Engineer: Which surface of human ABHD14B, a putative protein-lysine deacylase, does this 63-residue minibinder cover?

The target is: AASVEQREGTIQVQGQALFFREALPGSGQARFSVLLLHGIRFSSETWQNLGTLHRLAQAGYRAVAIDLPGLGHSKEAAAPAPIGELAPGSFLAAVVDALELGPPVVISPSLSGMYSLPFLTAPGSQLPGFVPVAPICTDKINAANYASVKTPALIVYGDQDPMGQTSFEHLKQLPNHRVLIMKGAGHPCYLDKPEEWHTGLLDFLQGLQ

The starting binder is: SELNKAIIKALRRVEKGELSLEQIKELIEALERIDDAPKTESMKEFVALNLALVKNKYAKLQQ

Analyst: A surface made mostly of loops. The binder's third helix runs past target I40, R41, F42 and H187 and over a hydrophobic patch of I83, L111, I136 and M163. Its first helix rests against target P162. Structures and outcomes alike are computed, not measured, with each effect coming from a comparison of predicted interfaces. Every design is built on the best so far, the reference, and its edits are kept only if it ranks higher.

Engineer: How does A48W stack up against the reference on binding?

Analyst: Behind it, in the prediction. On helix 3, alanine lies against target R41. Tryptophan also reaches target I40, but binder E45 loses its hydrogen bond to that residue's backbone, so the ring may disturb its neighbour.

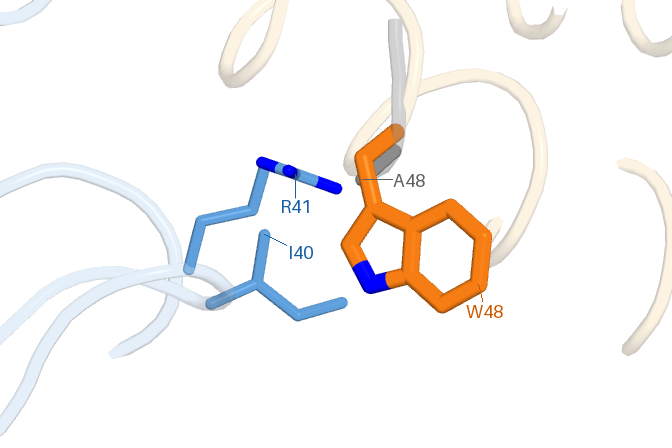
A48W beside target I40 and R41, with the old side chain gray, the new one orange and target residues blue. These views use one predicted model apiece and draw its polar contacts as dashes; a bond that most other predictions lack is treated as absent in the text.

Engineer: Is the design with I8M, R12Y and E45N a stronger binder?

Analyst: No, it is predicted to be weaker. On helix 1, methionine gains contact with target T166 while tyrosine loses the hydrogen bond to it. On helix 3, asparagine bonds to the target R41 backbone but gives up glutamate's bonds to I40, S110 and H187. Its shorter reach may matter, though the edits come together.

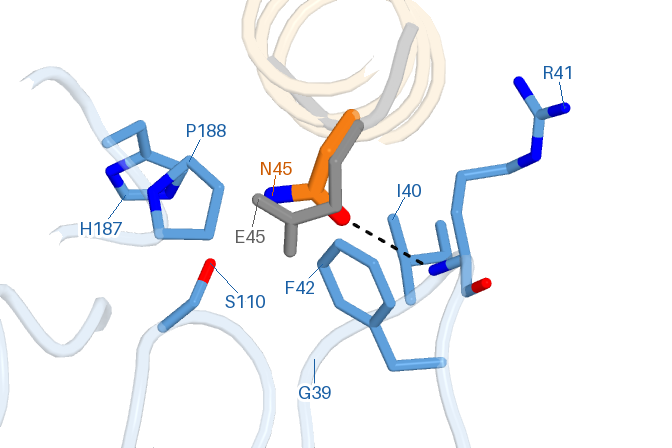
E45N among target I40, R41, F42, S110 and H187.

Engineer: Should I expect S1L, S42V and E45F to leave binding intact, or change it?

Analyst: Expect a large change for the worse. In the reference, binder S1 grazes target Q160, binder S42 meets target P188, and binder E45 is hydrogen-bonded. Phenylalanine cannot make those bonds, but this design has no reliable placement, so the cause is uncertain.

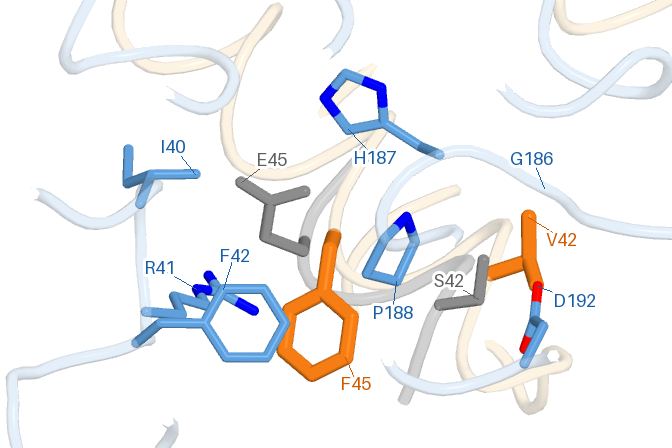
E45F and S42V with target R41, F42, H187 and P188.

Engineer: After K16R, F46L and N56A, does the binder hold on more or less avidly?

Analyst: Apparently neither; predicted binding looks unchanged. Binder position 16 stays off the target. Leucine keeps target M163 but loses P162 and H187, and alanine drops a hydrogen bond to the target I83 backbone. A new salt bridge from binder E41 to target R41 may compensate.

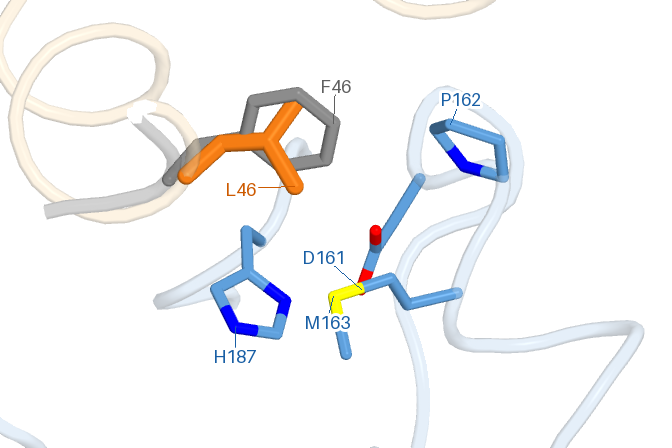
F46L near target P162, M163 and H187.

Engineer: Where does S42F stand against the reference?

Analyst: Behind it, as modelled. Serine touches target P188, and phenylalanine adds G186 and H187. Binder E45 loses its bond to target S110, and binder K57 nears the like-charged target K140. The site may suit a small polar residue better, despite the ring's wider contact.

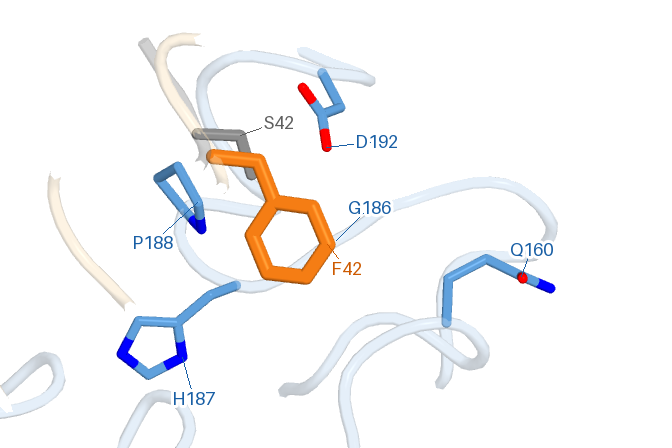
S42F beside target G186, H187 and P188.

Engineer: Does L49Y make a stronger binder?

Analyst: No, a far weaker one by prediction. Leucine, midway along helix 3, nestles among target L111, I136 and M163. With tyrosine, the binder cannot be placed with confidence. A bulky ring with a polar tip probably fits that hydrophobic patch poorly.

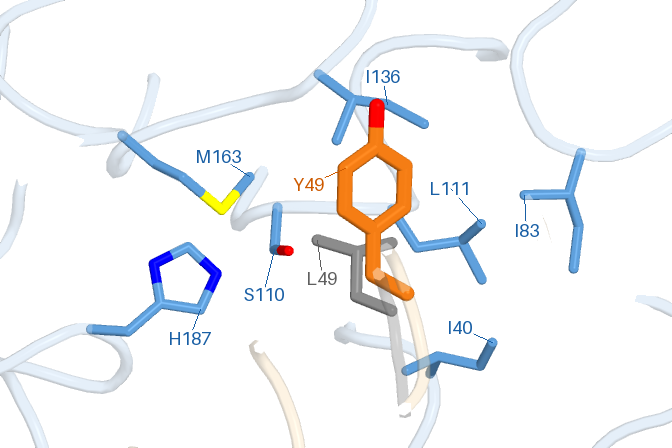
L49Y with target L111, I136 and M163.

Engineer: Would S1K, N4W and K60Y alter binding?

Analyst: Yes, for the worse, the prediction says. None of the new side chains holds a steady contact. The light touch on target Q160, the contact with P162 and the salt bridge to E85 all go, and any of these losses could contribute.

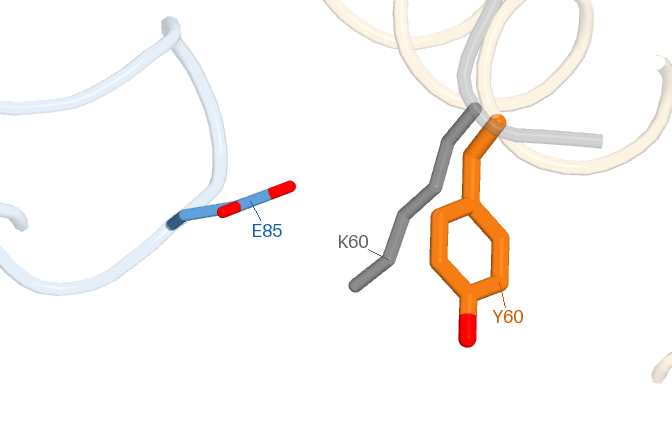
K60Y and target E85.

Engineer: With R12Y alone, is binding more or less avid?

Analyst: Neither, it seems from the model. The hydrogen bond to target T166 disappears, while binder S42 gains one to target D192. The arginine looks dispensable, which points toward I8M or E45N in the earlier design containing R12Y.

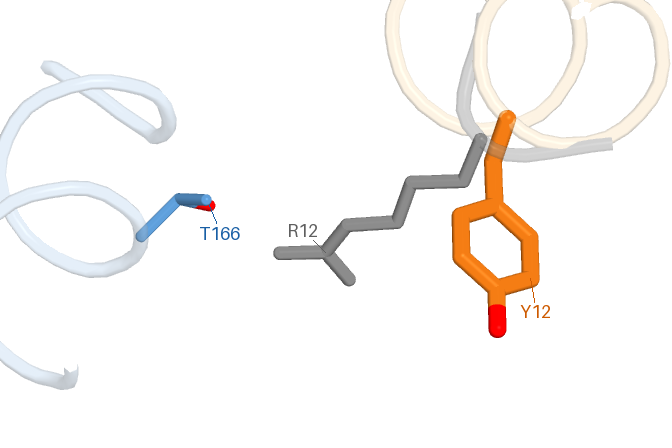
R12Y and target T166.

Engineer: How do K5L, A48I and A52L compare with the reference?

Analyst: They fall behind in predicted binding. Binder position 5 still skims target P162, position 48 still meets target R41, and leucine 52 adds target I40 to I83. However, binder S42 loses target P188 and binder L49 loses target L111. Extra bulk may shift helix 3.

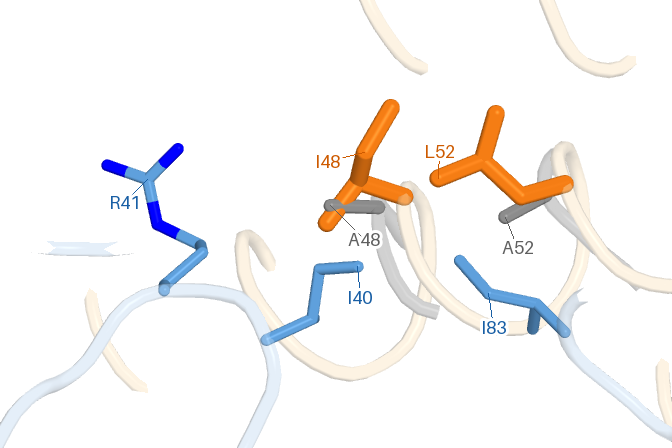
A52L and A48I near target I40, R41 and I83.

Engineer: Is the L49I design stronger than the reference?

Analyst: Yes, far stronger in the prediction, and it becomes the reference. Isoleucine keeps target L111, I136 and M163 and adds I40. Branching closer to the backbone apparently suits this patch, with no change in size. Binder E45 gains target P188 and loses its bond to S110, so that bond seems inessential.

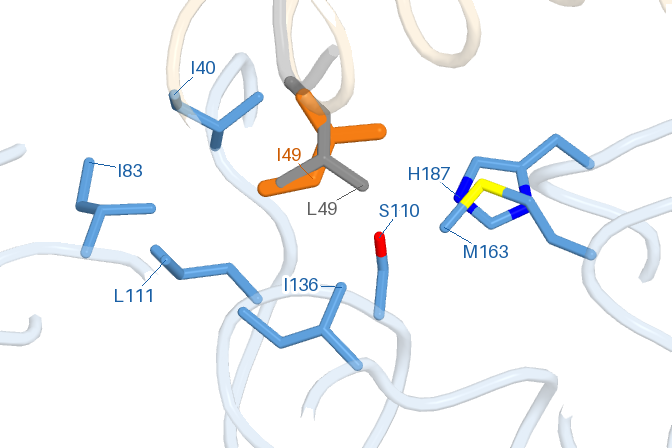
L49I among target I40, L111, I136 and M163.

Engineer: Should I expect binding to stay the same with N4A, M43F and N56A?

Analyst: Expect it to worsen. Binder position 4 still meets target P162, 43 has no lasting contact, and 56, already marginal in this reference, only brushes target I83. Binder L53 loses its hold on target I83, a possible cost that cannot be assigned to one edit.

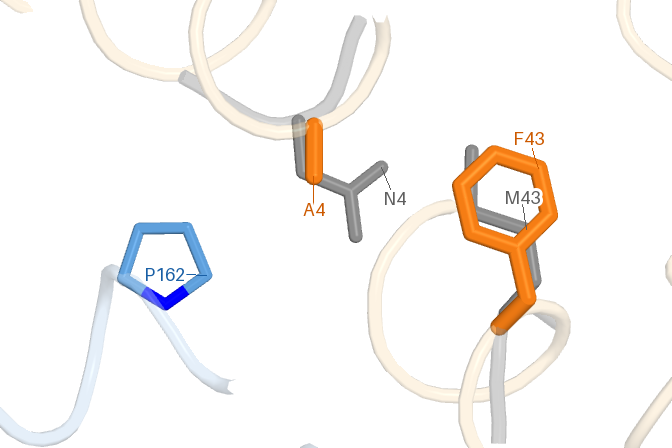
N4A and M43F with target P162.

Engineer: After I8V, M43F and N56A, does it bind more or less avidly?

Analyst: Less avidly, the model suggests. Valine retains target P162, phenylalanine stays off the interface, and alanine grazes target I83. Binder S42 even gains a bond to target D192, so the contacts leave the decline unexplained.

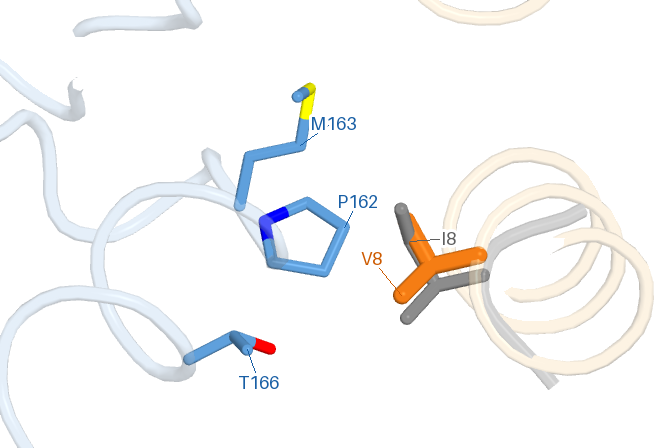
I8V near target P162, M163 and T166.

Engineer: How does the design with N4E, I8V and N56A stack up?

Analyst: Slightly ahead in predicted binding, so all three edits carry forward. Binder positions 4 and 8 stay against target P162, 56 skims target I83, and binder S42 again bonds to target D192. Relative to the previous design, either adding glutamate or keeping binder M43 could make the difference.

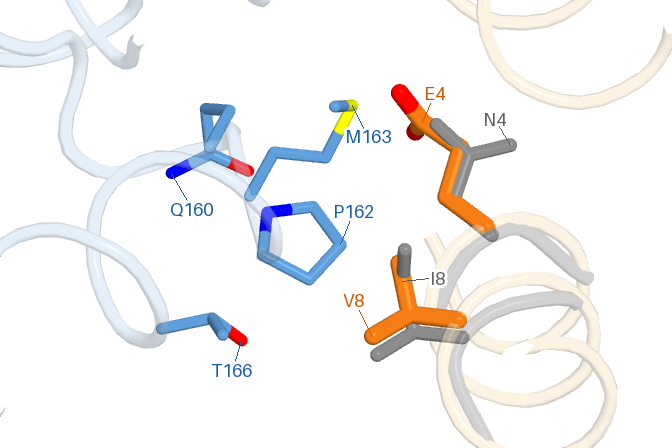
I8V and N4E near target Q160, P162 and M163.

Engineer: Do E45W, F46Y and N50K give a stronger binder?

Analyst: No, it is modelled as far weaker. Tryptophan loses glutamate's hydrogen bonds to the backbone of target I40 and R41. Tyrosine loses target H187, and lysine brings a charge against hydrophobic target M163. Binder E4 and V8 also leave target P162. Each change could contribute.

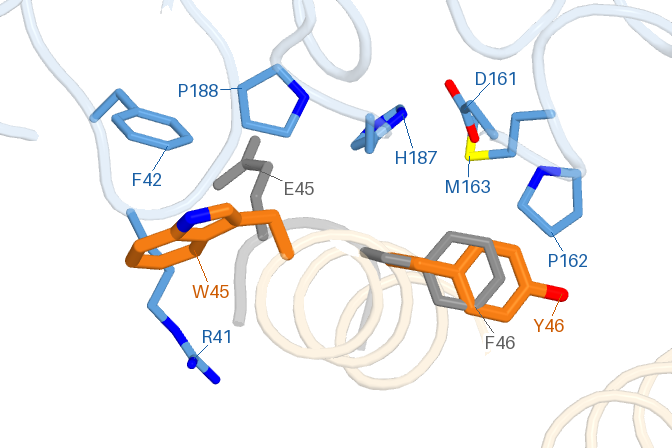
E45W and F46Y with target R41, F42, M163 and H187.

Engineer: Will K5R, E45H and I49Y leave binding intact?

Analyst: No, it is expected to be much worse. The reference uses these positions to engage target P162, the I40 and R41 backbone, and the hydrophobic patch. No dependable arrangement emerges for the new design, echoing the earlier tyrosine at binder position 49, though the other edits may add to it.

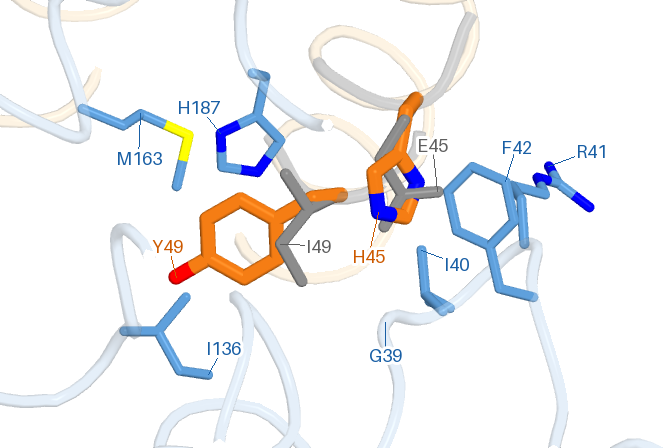
E45H and I49Y with target I40, R41, I136 and M163.

Engineer: Does R12N make binding more or less avid?

Analyst: Apparently neither, as computed. The shorter side chain loses target T166, and binder S42 loses its bond to target D192, while binder E15 forms a salt bridge with target K140. Again the arginine seems replaceable.

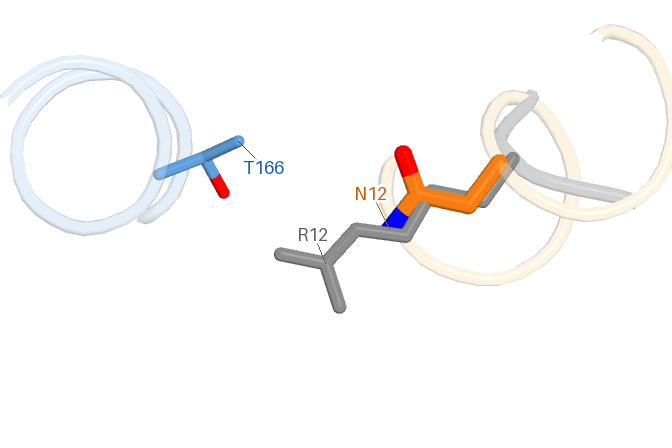
R12N and target T166.

Engineer: How does K44Y fare against the reference?

Analyst: It trails in predicted binding. This helix 3 lysine lies against target R41, and tyrosine keeps the contact without the like charge. Yet binder E45 loses target G39 and its bond to the I40 backbone. As with A48W, a nearby ring may unsettle the glutamate.

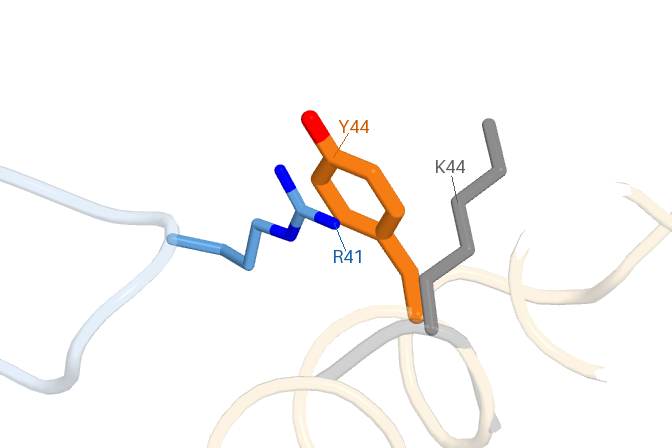
K44Y beside target R41.

Engineer: Is the binder stronger with E4L, L11R and R12Q?

Analyst: Yes, slightly, by prediction, and these helix 1 edits are kept. Leucine maintains contact with target P162, arginine newly brushes M163, and glutamine trades the T166 hydrogen bond for a light touch. Leucine may suit proline's nonpolar ring, but no design isolates it.

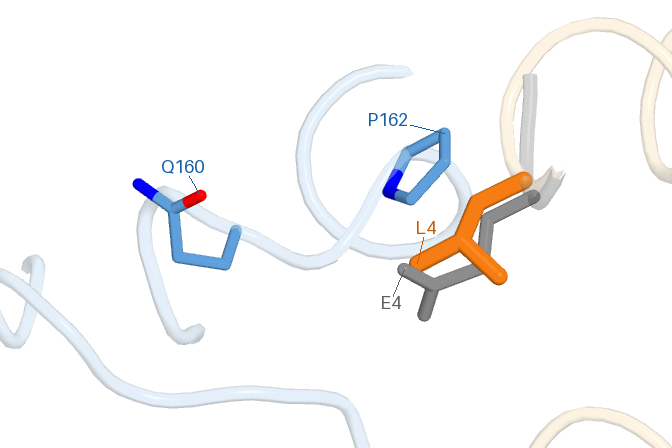
E4L near target Q160 and P162.

Engineer: Should I expect F46M to change binding?

Analyst: Expect it to be slightly worse. Methionine meets the same target residues, P162, M163 and H187, but binder V8 slips off target P162 and binder S42 loses its bond to target D192. The rigid ring may support the surrounding contacts a little better.

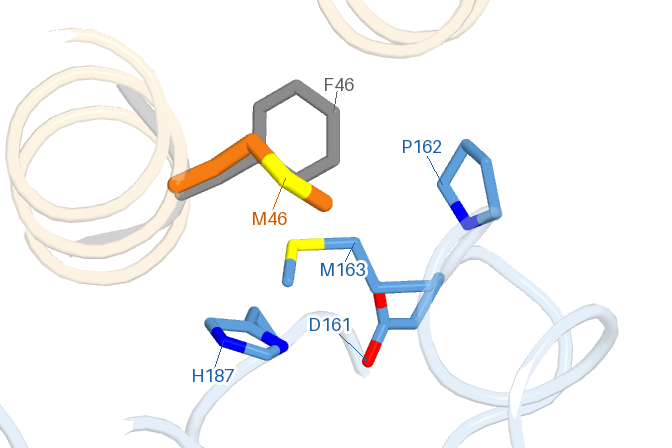
F46M among target P162, M163 and H187.

Engineer: Which design ranks highest overall?

Analyst: The one carrying N4L, I8V, L11R, R12Q, L49I and N56A relative to the start. It is predicted to bind far better than the starting design, with a confidently modelled interface.

Its sequence is: SELLKAIVKARQRVEKGELSLEQIKELIEALERIDDAPKTESMKEFVAINLALVKAKYAKLQQ

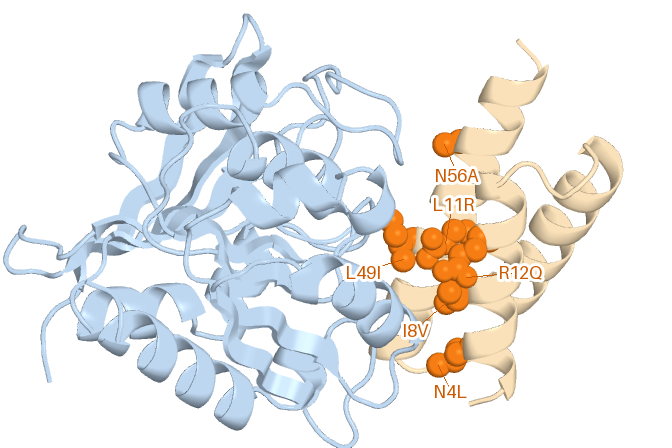
The final complex, with the target pale blue, the binder pale orange and side chains that differ from the start as orange spheres.

Engineer: What does this target want from a binder?

Analyst: The predictions favor an interface carried by helix 3. They prefer isoleucine at binder position 49, against target I40, L111, I136 and M163, and glutamate at 45, hydrogen-bonded to the backbone of target I40 and R41. Around these, they favor a small polar serine at 42 and a hydrophobic residue at 46, where phenylalanine edges out methionine. Binder A48 and A52 seem best left small, while binder L53 covers target I83 and I136 and binder K60 pairs with target E85. On helix 1, binder L4 and V8 rest on target P162, and position 12 tolerates variety.

The main thing to avoid is added aromatic bulk along helix 3. Every design that introduces a ring at binder position 42, 43, 44, 45, 48 or 49 is predicted to bind worse, even where the ring touches more of the target.